User: A methionine sits on a strand of this bacterial DUF1330 domain-containing protein, offering a binder both a greasy side chain and backbone to pair with. How does the starting nanobody meet it?

Target: MATPSTENGLTLTVMLWAVPGLEQELSAYEDAVLALLPRYGGRVAERVRRREPDEEHPLEVQVIDLPDTDALEGFLVDPERTSMSSVRDRCVARTQMFEVVRPVPGGPGPSR

Starting nanobody: EVQLVESGGGLVQAGGSLRLSCVASGITISSNLLAWYRQPPGNERDWVATIYYDYTKYADSVKGRFTVSRDNAKNTLYLQMNSLEPEDTATYYCWDKTRKIWGQGTLVTVSS

Structure prediction before any mutation:
């Protein structure tokens, strides 16, 4: 499995809010779609679930590594992933996804 | 019927601005991977910008001048084009990569 390059790699934070009462369904959906990441050279670097779910805060926060933007776009439109869109629409109330960097102690700040 | 319809193109002087709209009908685009492409006269269709939730990317040639956005309530994708240059002259297309649907295009002509 290819390891993402630190200079050209893409690291994303994903935050997912559940439709109330569908928290388990959201996590099951994410189990299925995150399993597709290796097809695109991606991996889940971190995945956490809120201990006491509520509507105000994300149910899940994930850090995902991918090689580049083309890999991300391939993943987002993967036919197996898109075949589950109705499940996603039902259980995911809100999504945020943005690029992040991993700061190093004493090093330069996050790049632009 | 499912379709994407661009509007907002026209003739503008160099240095000017235009905002293009892409209205989707027959589908909801809020969770889709969306993009703007352009085709200069006599050339191939070139990528301009991509948007997925809060994640945006731009071609180097338009960074700092163009902004992609969407209004989910209006089921509309936008491209704000500032500081236009003659090299921006093209037919602009919206592209729903999730659904694999192109719009019909809107012509932008930038005069020197």
């Amino acid at each position: 499995m290819a390891t993402p390059s630190t200079e050209n790699g893409l690291t994303l934070t994903v935050m997912l809010w559940a439709v109330p009462g569908l928290e388990q369904e959201l996590s099951a959906y994410e189990d299925a779609v995150l399993a597709l990441l290796p097809r695109y050279g991606g991996r889940v670097a971190e995945r956490v679930r809120r201990r006491e779910p509520d509507e105000e805060h994300p149910l899940e926060v994930q850090v995902i590594d991918l090689p580049d933007t083309d890999a991300l776009e391939g993943f987002l439109v993967d036919p197996e992933r898109t075949s589950m869109s109705s499940v996603r629409d039902r259980c995911v109330a809100r999504t945020q996804m943005f690029e992040v960097v991993r700061p190093v102690p004493g090093g330069p700040g996050p790049s632009r | 019927e499912v379709q994407l319809v661009e509007s907002g193109g026209g003739l503008v002087q160099a240095g000017g601005s235009l905002r293009l709209s892409c209205v989707a009908s027959g589908i909801t685009i809020s969770s889709n991977l969306l993009a703007w492409y352009r085709q200069p006269p006599g050339n191939e269709r070139d990528w301009v910008a991509t948007i997925y939730y809060d994640y945006t990317k731009y071609a180097d040639s338009v960074k700092g001048r163009f902004t992609v956005s969407r209004d989910n309530a209006k089921n509309t994708l936008y491209l704000q084009m500032n500081s236009l240059e003659p090299e921006d002259t093209a037919t602009y297309y919206c592209w729903d990569k999730t659904r694999k649907i192109w719009g019909q295009g809107t012509l932008v002509t930038v005069s020197s």

Expert: Every structure and binding outcome here is computed from models of the complex, and none is measured. Numbering runs sequentially along each chain, without an antibody scheme.

That methionine is target M97. Binder Y52 and Y55, both in CDR2, rest against it, and Y55 also hydrogen-bonds to it backbone to backbone. Binder L33 in CDR1 and K97 in CDR3 meet a helical stretch around target E73. Each candidate is compared with the incumbent, the best design so far.

User: Binder T98, in CDR3, grazes target V77 and T82. Evaluate the effect of T98->E on affinity.

Expert: Predicted affinity decreases, so the starting design stays. The glutamate leans on target T82, while binder Y53 loses its hold on target R88. That indirect loss may outweigh the new contact.

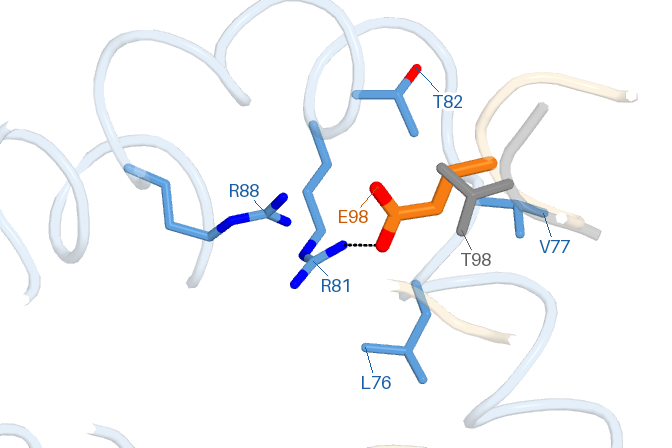
T98->E near target V77, T82 and R88, with the old side chain gray, the new one orange and target residues blue. Each close-up shows one of several predicted models, with close polar atoms joined by dashes; the discussion ignores those that don't recur across predictions.

User: Binder S31, in CDR1, only brushes target D89. Is the S31->N candidate worse at binding than the incumbent?

Expert: No, it is predicted to be better, and becomes the incumbent. Asparagine lies against target R88 and hydrogen-bonds to it, although binder L33 slips off target L76. The amide probably reaches a partner that serine cannot.

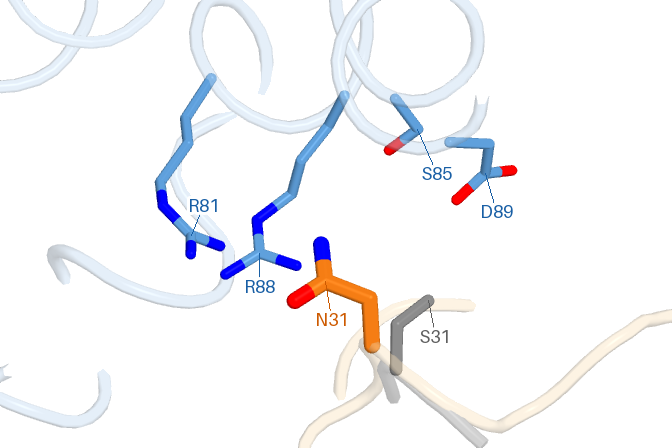
S31->N with target S85, R88 and D89.

User: Binder K57, in CDR2, forms a salt bridge with target E99. Rate K57->R as positive, negative or null.

Expert: Null, by prediction, so lysine stays. Arginine gives up the bridge and settles against target T69. Binder D54 and Y55 lose hydrogen bonds to target M97 and T69 respectively, which the new packing may offset.

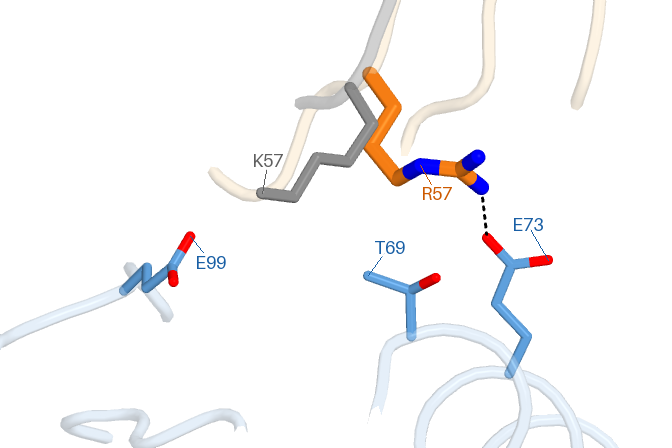
K57->R with target T69, E73 and E99.

User: Binder N31 and Y53 hydrogen-bond to target R88, and Y53, in CDR2, also touches target T95. Binder Y55 nestles among target L12, L72 and M97. Would N31->R + Y53->R + Y55->F be a step backward?

Expert: Yes, modelled binding worsens sharply. Phenylalanine keeps the hydrophobic contacts and binder R31 pairs with target D89, but both new arginines approach target R88. Charge repulsion is plausible, though no single substitution can be blamed.

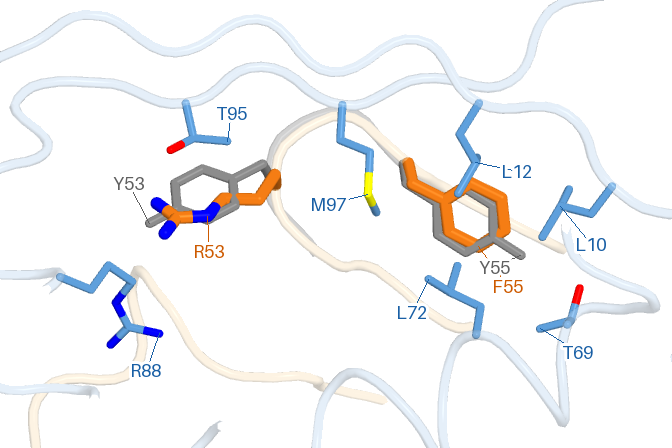
Y55->F and Y53->R with target L12, L72, R88, T95 and M97.

User: Characterise Y53->L alone, replacing the tyrosine that meets target R88 and T95.

Expert: Unfavourable: predicted binding suffers. Leucine still touches target T95 but cannot hydrogen-bond to R88, and binder D54 loses its backbone bond to target M97. A purely greasy side chain may suit this polar spot poorly.

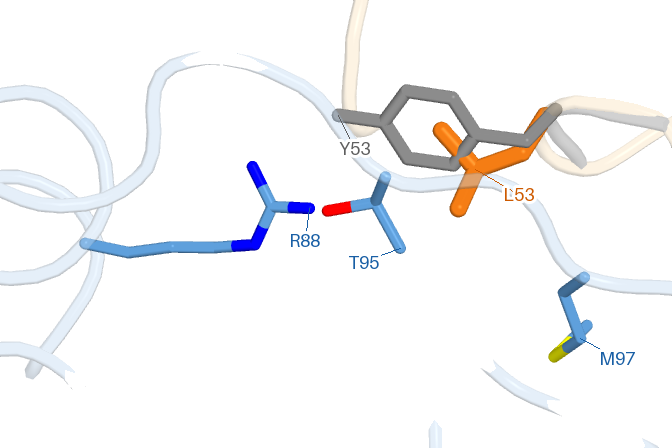
Y53->L with target R88, T95 and M97.

User: Binder Y52 rests on target L76 and M97 and hydrogen-bonds to R81. Describe the change in predicted affinity from Y52->I.

Expert: Predicted affinity falls steeply. Isoleucine touches target L72, L76 and M97, but the R81 bond goes, and binder N31, L33 and Y55 each lose an interaction. A short, branched side chain probably cannot support the surrounding interface as a broad ring does.

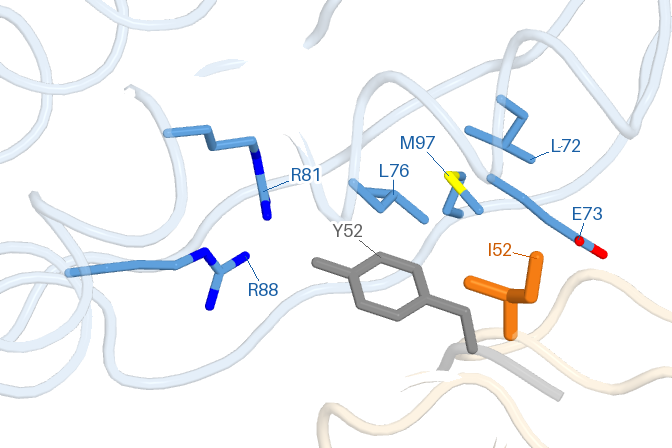
Y52->I with target L72, L76, R81 and M97.

User: Binder K97 makes a salt bridge with target E73 and lies along V77. What does K97->V do to affinity?

Expert: Computed affinity decreases greatly. Valine keeps contact with target V77 but has no charge to offer E73, and binder L33 shifts from target V77 to L76. Hydrophobic contact apparently cannot replace the ion pair.

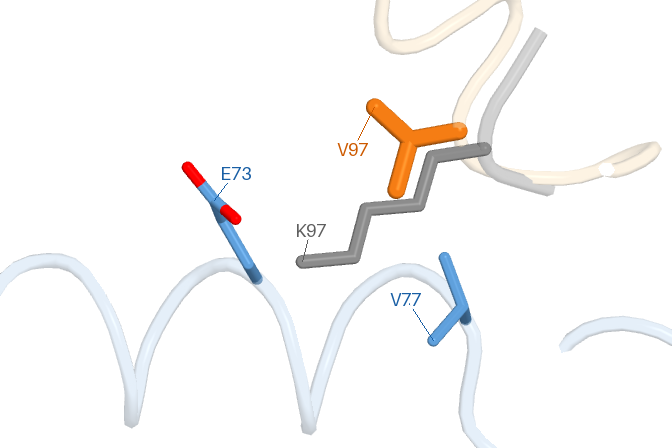
K97->V with target E73 and V77.

User: Back at binder Y53, beside target R88 and T95, is Y53->N worse than the incumbent?

Expert: No, it is predicted to be equivalent, and is not adopted. Asparagine only skims those residues, and hydrogen bonds from binder D54 to target M97 and binder Y55 to target T69 disappear. The contacts do not explain this tolerance, though the contrast with leucine suggests polarity helps.

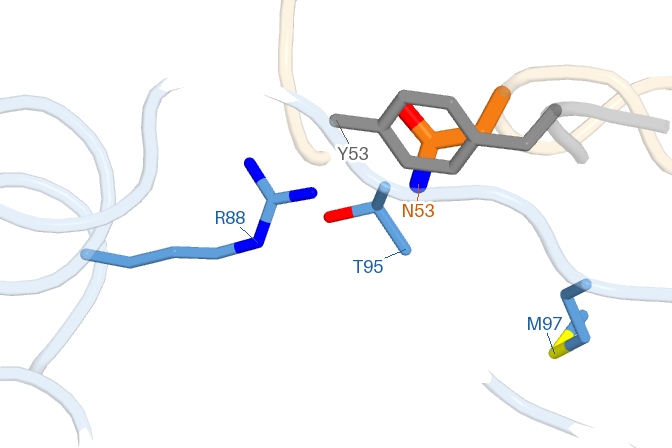
Y53->N with target R88, T95 and M97.

User: Binder L33 sits against target E73 and V77, binder T50 in CDR2 grazes E73, and binder Y53 meets target R88 and T95. How does L33->I + T50->G + Y53->T rate?

Expert: Strongly negative, the models suggest. Isoleucine touches target L76 and V77, threonine keeps T95, and glycine has no stable partner. Binder Y55 loses its hydrogen bonds to target T69 and M97, so together the substitutions may unsettle CDR2.

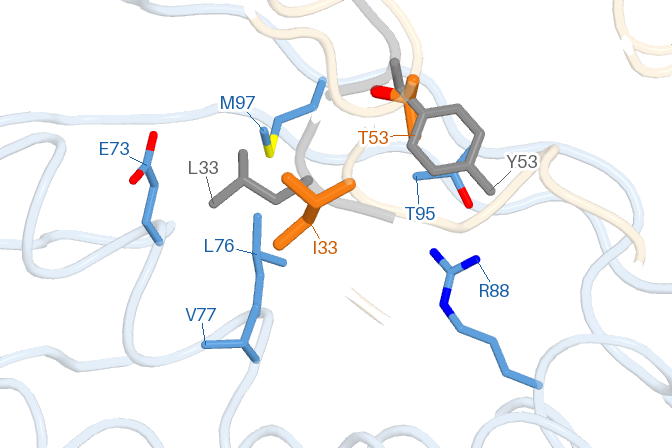
L33->I and Y53->T with target L76, V77, R88 and T95.

User: Would K97->G, removing the side chain that meets target E73 and V77, be a step backward?

Expert: Yes, predicted binding worsens greatly. Glycine hardly reaches target V77, and the salt bridge is gone. Binder Y55 now bonds to target E73, losing its bonds to T69 and M97 and its contact with L12. As with valine, the missing charge is the likely cause.

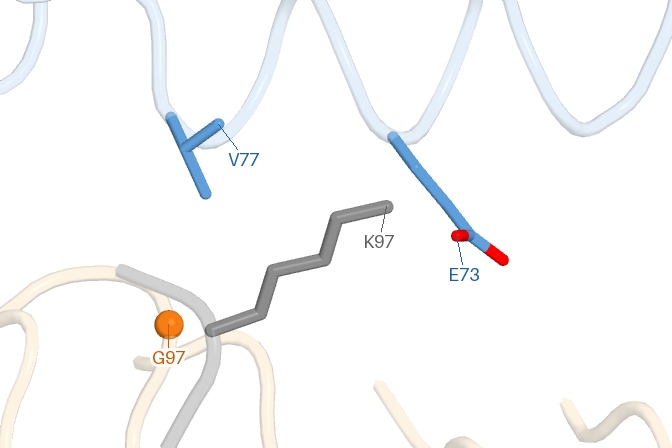
K97->G with target E73 and V77.

User: Binder Y55 fits against target L12, L72 and M97, with hydrogen bonds to T69 and the M97 backbone. Characterise Y55->I.

Expert: Very unfavourable: modelled binding suffers badly. Isoleucine retains only target L12, and binder N31 and Y52 lose their bonds to target R88 and R81, though binder K57 gains a bridge to target D70. The tyrosine probably helps seat the whole loop.

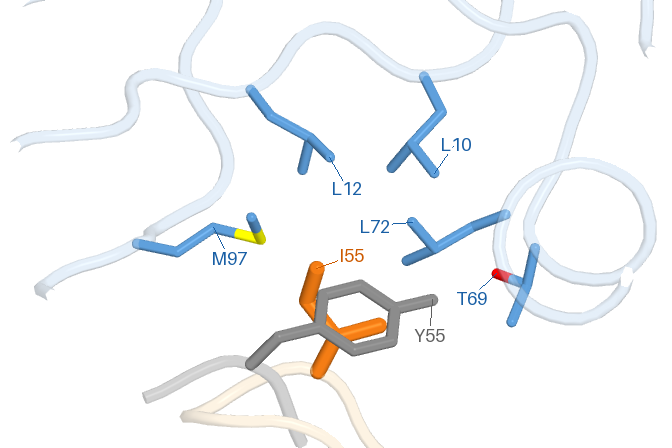
Y55->I with target L12, T69, L72 and M97.

User: Binder L33 touches target E73 and V77, binder Y53 meets target R88 and T95, and binder Y55 covers the patch around target M97. How does affinity change with L33->M + Y53->R + Y55->W?

Expert: Predicted affinity falls a long way. Methionine adds target L76, and arginine pairs with target D89 but sits near the positive R88. Tryptophan loses target L12 and the M97 backbone bond. Repulsion and excess bulk could both contribute, but cannot be separated here.

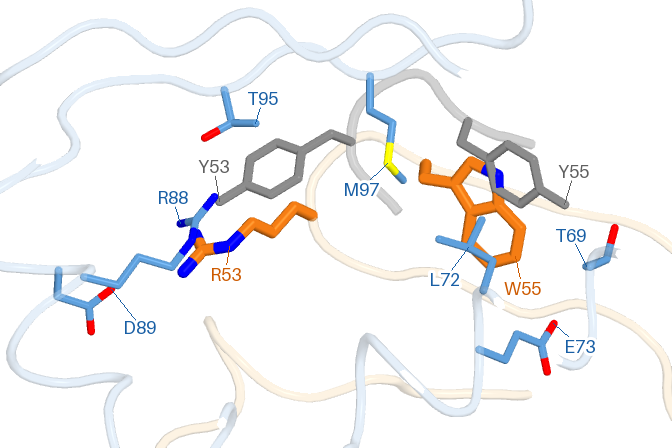
Y55->W and Y53->R with target L72, R88, D89 and M97.

User: Binder Y53 bonds to target R88, binder K57 pairs with target E99, and binder R99 in CDR3 has no lasting contact. Evaluate Y53->H + K57->R + R99->A.

Expert: Predicted affinity increases, and all three enter the incumbent. Histidine rests on target T95, arginine touches T69 and bridges to E73, and alanine stays out of contact. Binder D54 and Y55 lose bonds to target M97 and T69. The new bridge may help, but K57->R alone is neutral in the models, so credit belongs to the combination.

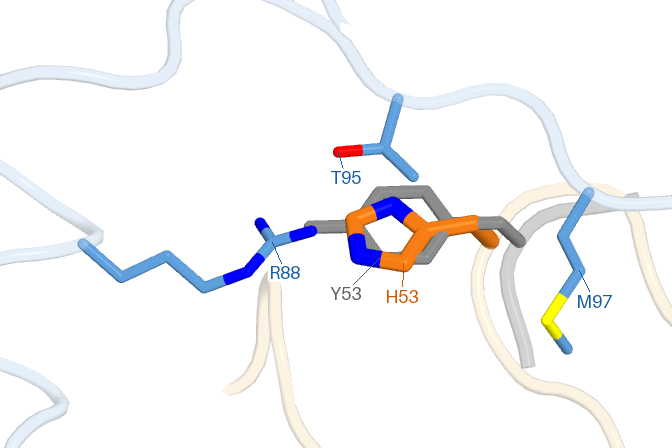
Y53->H with target R88, T95 and M97.

User: Binder Y52 still touches target L76 and M97 and bonds to R81. Is Y52->M worse than this incumbent?

Expert: Yes, it is predicted to be worse. Methionine keeps target L76 and M97 without the R81 bond, while binder H53 and D54 gain interactions with target M97. A flexible chain probably fills this space less well than a ring.

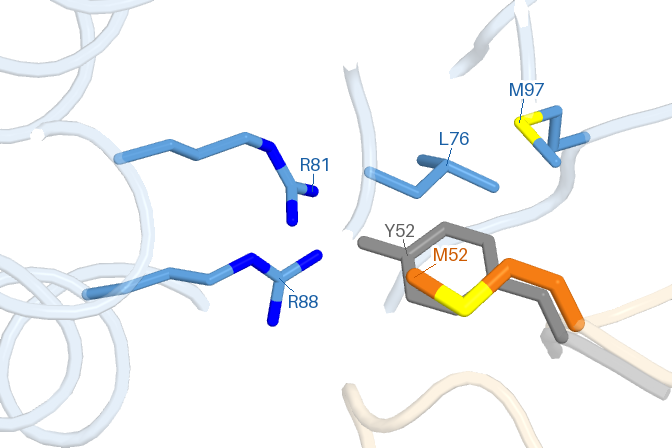
Y52->M with target L76, R81 and M97.

User: Rate Y52->W, replacing that same tyrosine against target L76, M97 and R81.

Expert: Positive, by prediction, and it is carried forward. Tryptophan spans target L76, R88, T95 and M97. Binder H53 gains a hydrogen bond to target R88, and binder N31 switches to target D89. The broader ring seems to outweigh losing both the R81 bond and binder Y55's backbone bond.

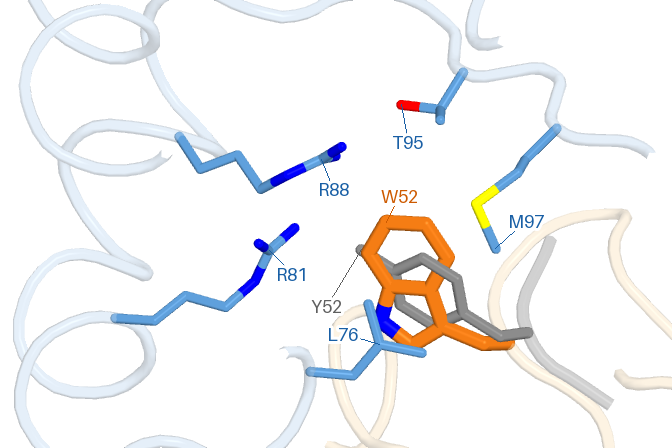
Y52->W with target L76, R88, T95 and M97.

User: Binder L33 meets target E73 and V77, binder H53 meets target R88 and T95, and binder Y55 meets target L12, L72 and M97. Would L33->S + H53->R + Y55->M set the design back?

Expert: Yes, expected binding worsens drastically. The models give no reliable placement for this candidate, so its contacts cannot be read. Lost packing and an arginine near target R88 are only possible explanations.

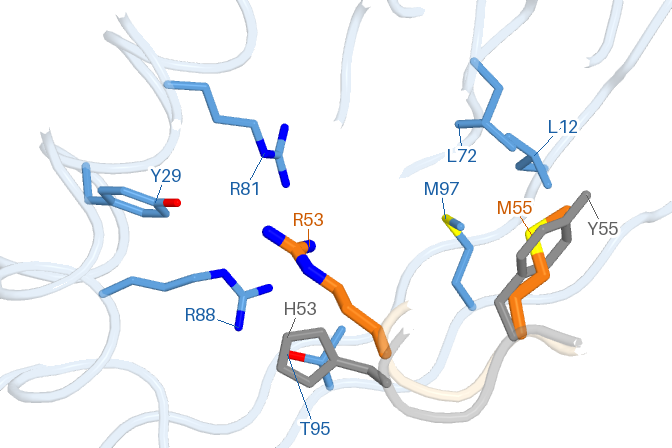
Y55->M and H53->R laid onto the incumbent's pose, with target L12, L72, R88 and M97.

User: Binder N31 now hydrogen-bonds to target D89. Characterise N31->H.

Expert: Unfavourable: computed binding suffers. Histidine leaves target D89 to lean on R88, while binder W52 loses its contact with that arginine. The compact amide probably fits better beside the tryptophan.

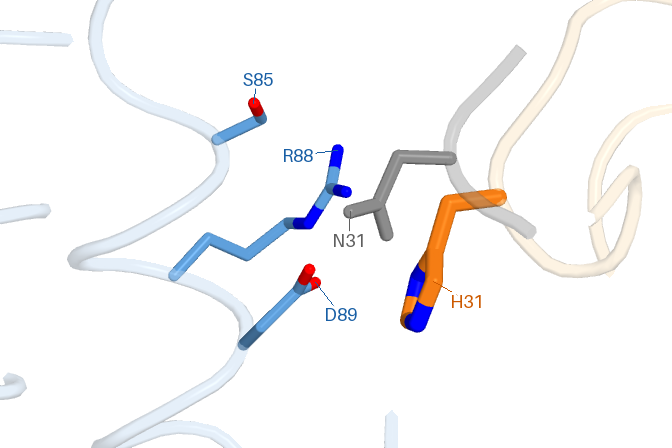
N31->H with target S85, R88 and D89.

User: Describe the effect of Y55->A, which removes the ring lying on target L12, L72 and M97.

Expert: Predicted affinity falls sharply. Alanine reaches only target M97. With no contact changes elsewhere, leaving the target's leucines uncovered is the likely cost.

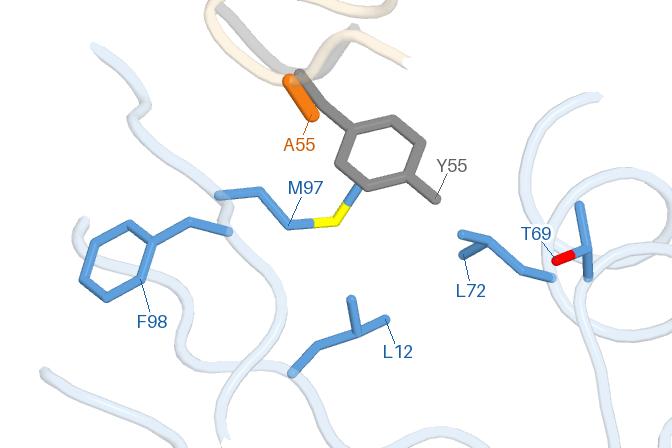
Y55->A with target L12, L72 and M97.

User: Binder S30, in CDR1, just skims target D89. Evaluate S30->R.

Expert: There is no discernible effect on predicted affinity, so serine stays. Arginine forms a salt bridge with target D89, but shedding water and ordering a long side chain may cancel the benefit.

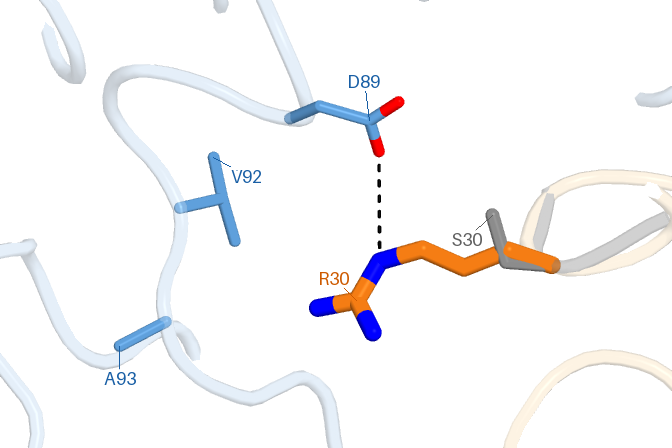
S30->R with target D89, V92 and A93.

User: Which design comes out best overall?

Expert: The incumbent with S31->N + Y52->W + Y53->H + K57->R + R99->A. It is predicted to bind far better than the start, with a confidently modelled interface.

Final nanobody: EVQLVESGGGLVQAGGSLRLSCVASGITISNNLLAWYRQPPGNERDWVATIWHDYTRYADSVKGRFTVSRDNAKNTLYLQMNSLEPEDTATYYCWDKTAKIWGQGTLVTVSS

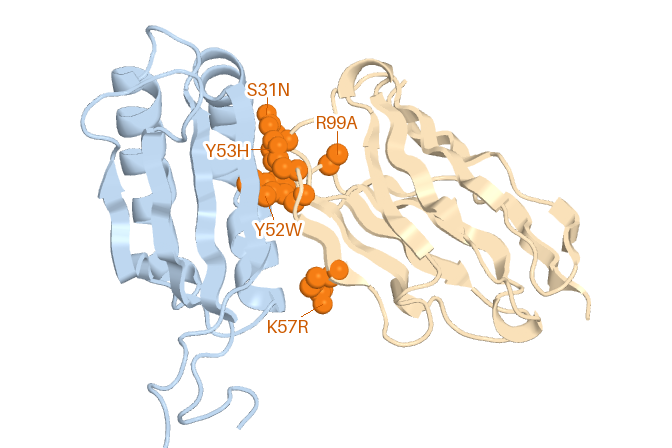
The whole final complex, with the target pale blue, the binder pale orange and side chains that differ from the start as orange spheres.

User: What does this target want from a binder?

Expert: The predictions favour aromatic rings around target M97. At binder position 52, tryptophan does best, stretching from target L76 to R88 and T95, while isoleucine and methionine fall short of tyrosine. At binder position 55, tyrosine covers target L12 and L72, and isoleucine or alanine is very costly. Other rings there appear only in losing combinations, so their own merit is unresolved.

They also favour lysine at binder position 97, paired with target E73. Binder R57 and L33 meet that glutamate too, though neither has a demonstrated benefit of its own. Near target R88 and D89, they favour neutral polar side chains: asparagine at binder position 31, and histidine, tyrosine or asparagine at 53.

The models argue against removing the rings at binder positions 52 and 55, losing the charge at 97, or placing leucine at 53. Arginine at 53 is also suspect, since every combination containing it fares far worse.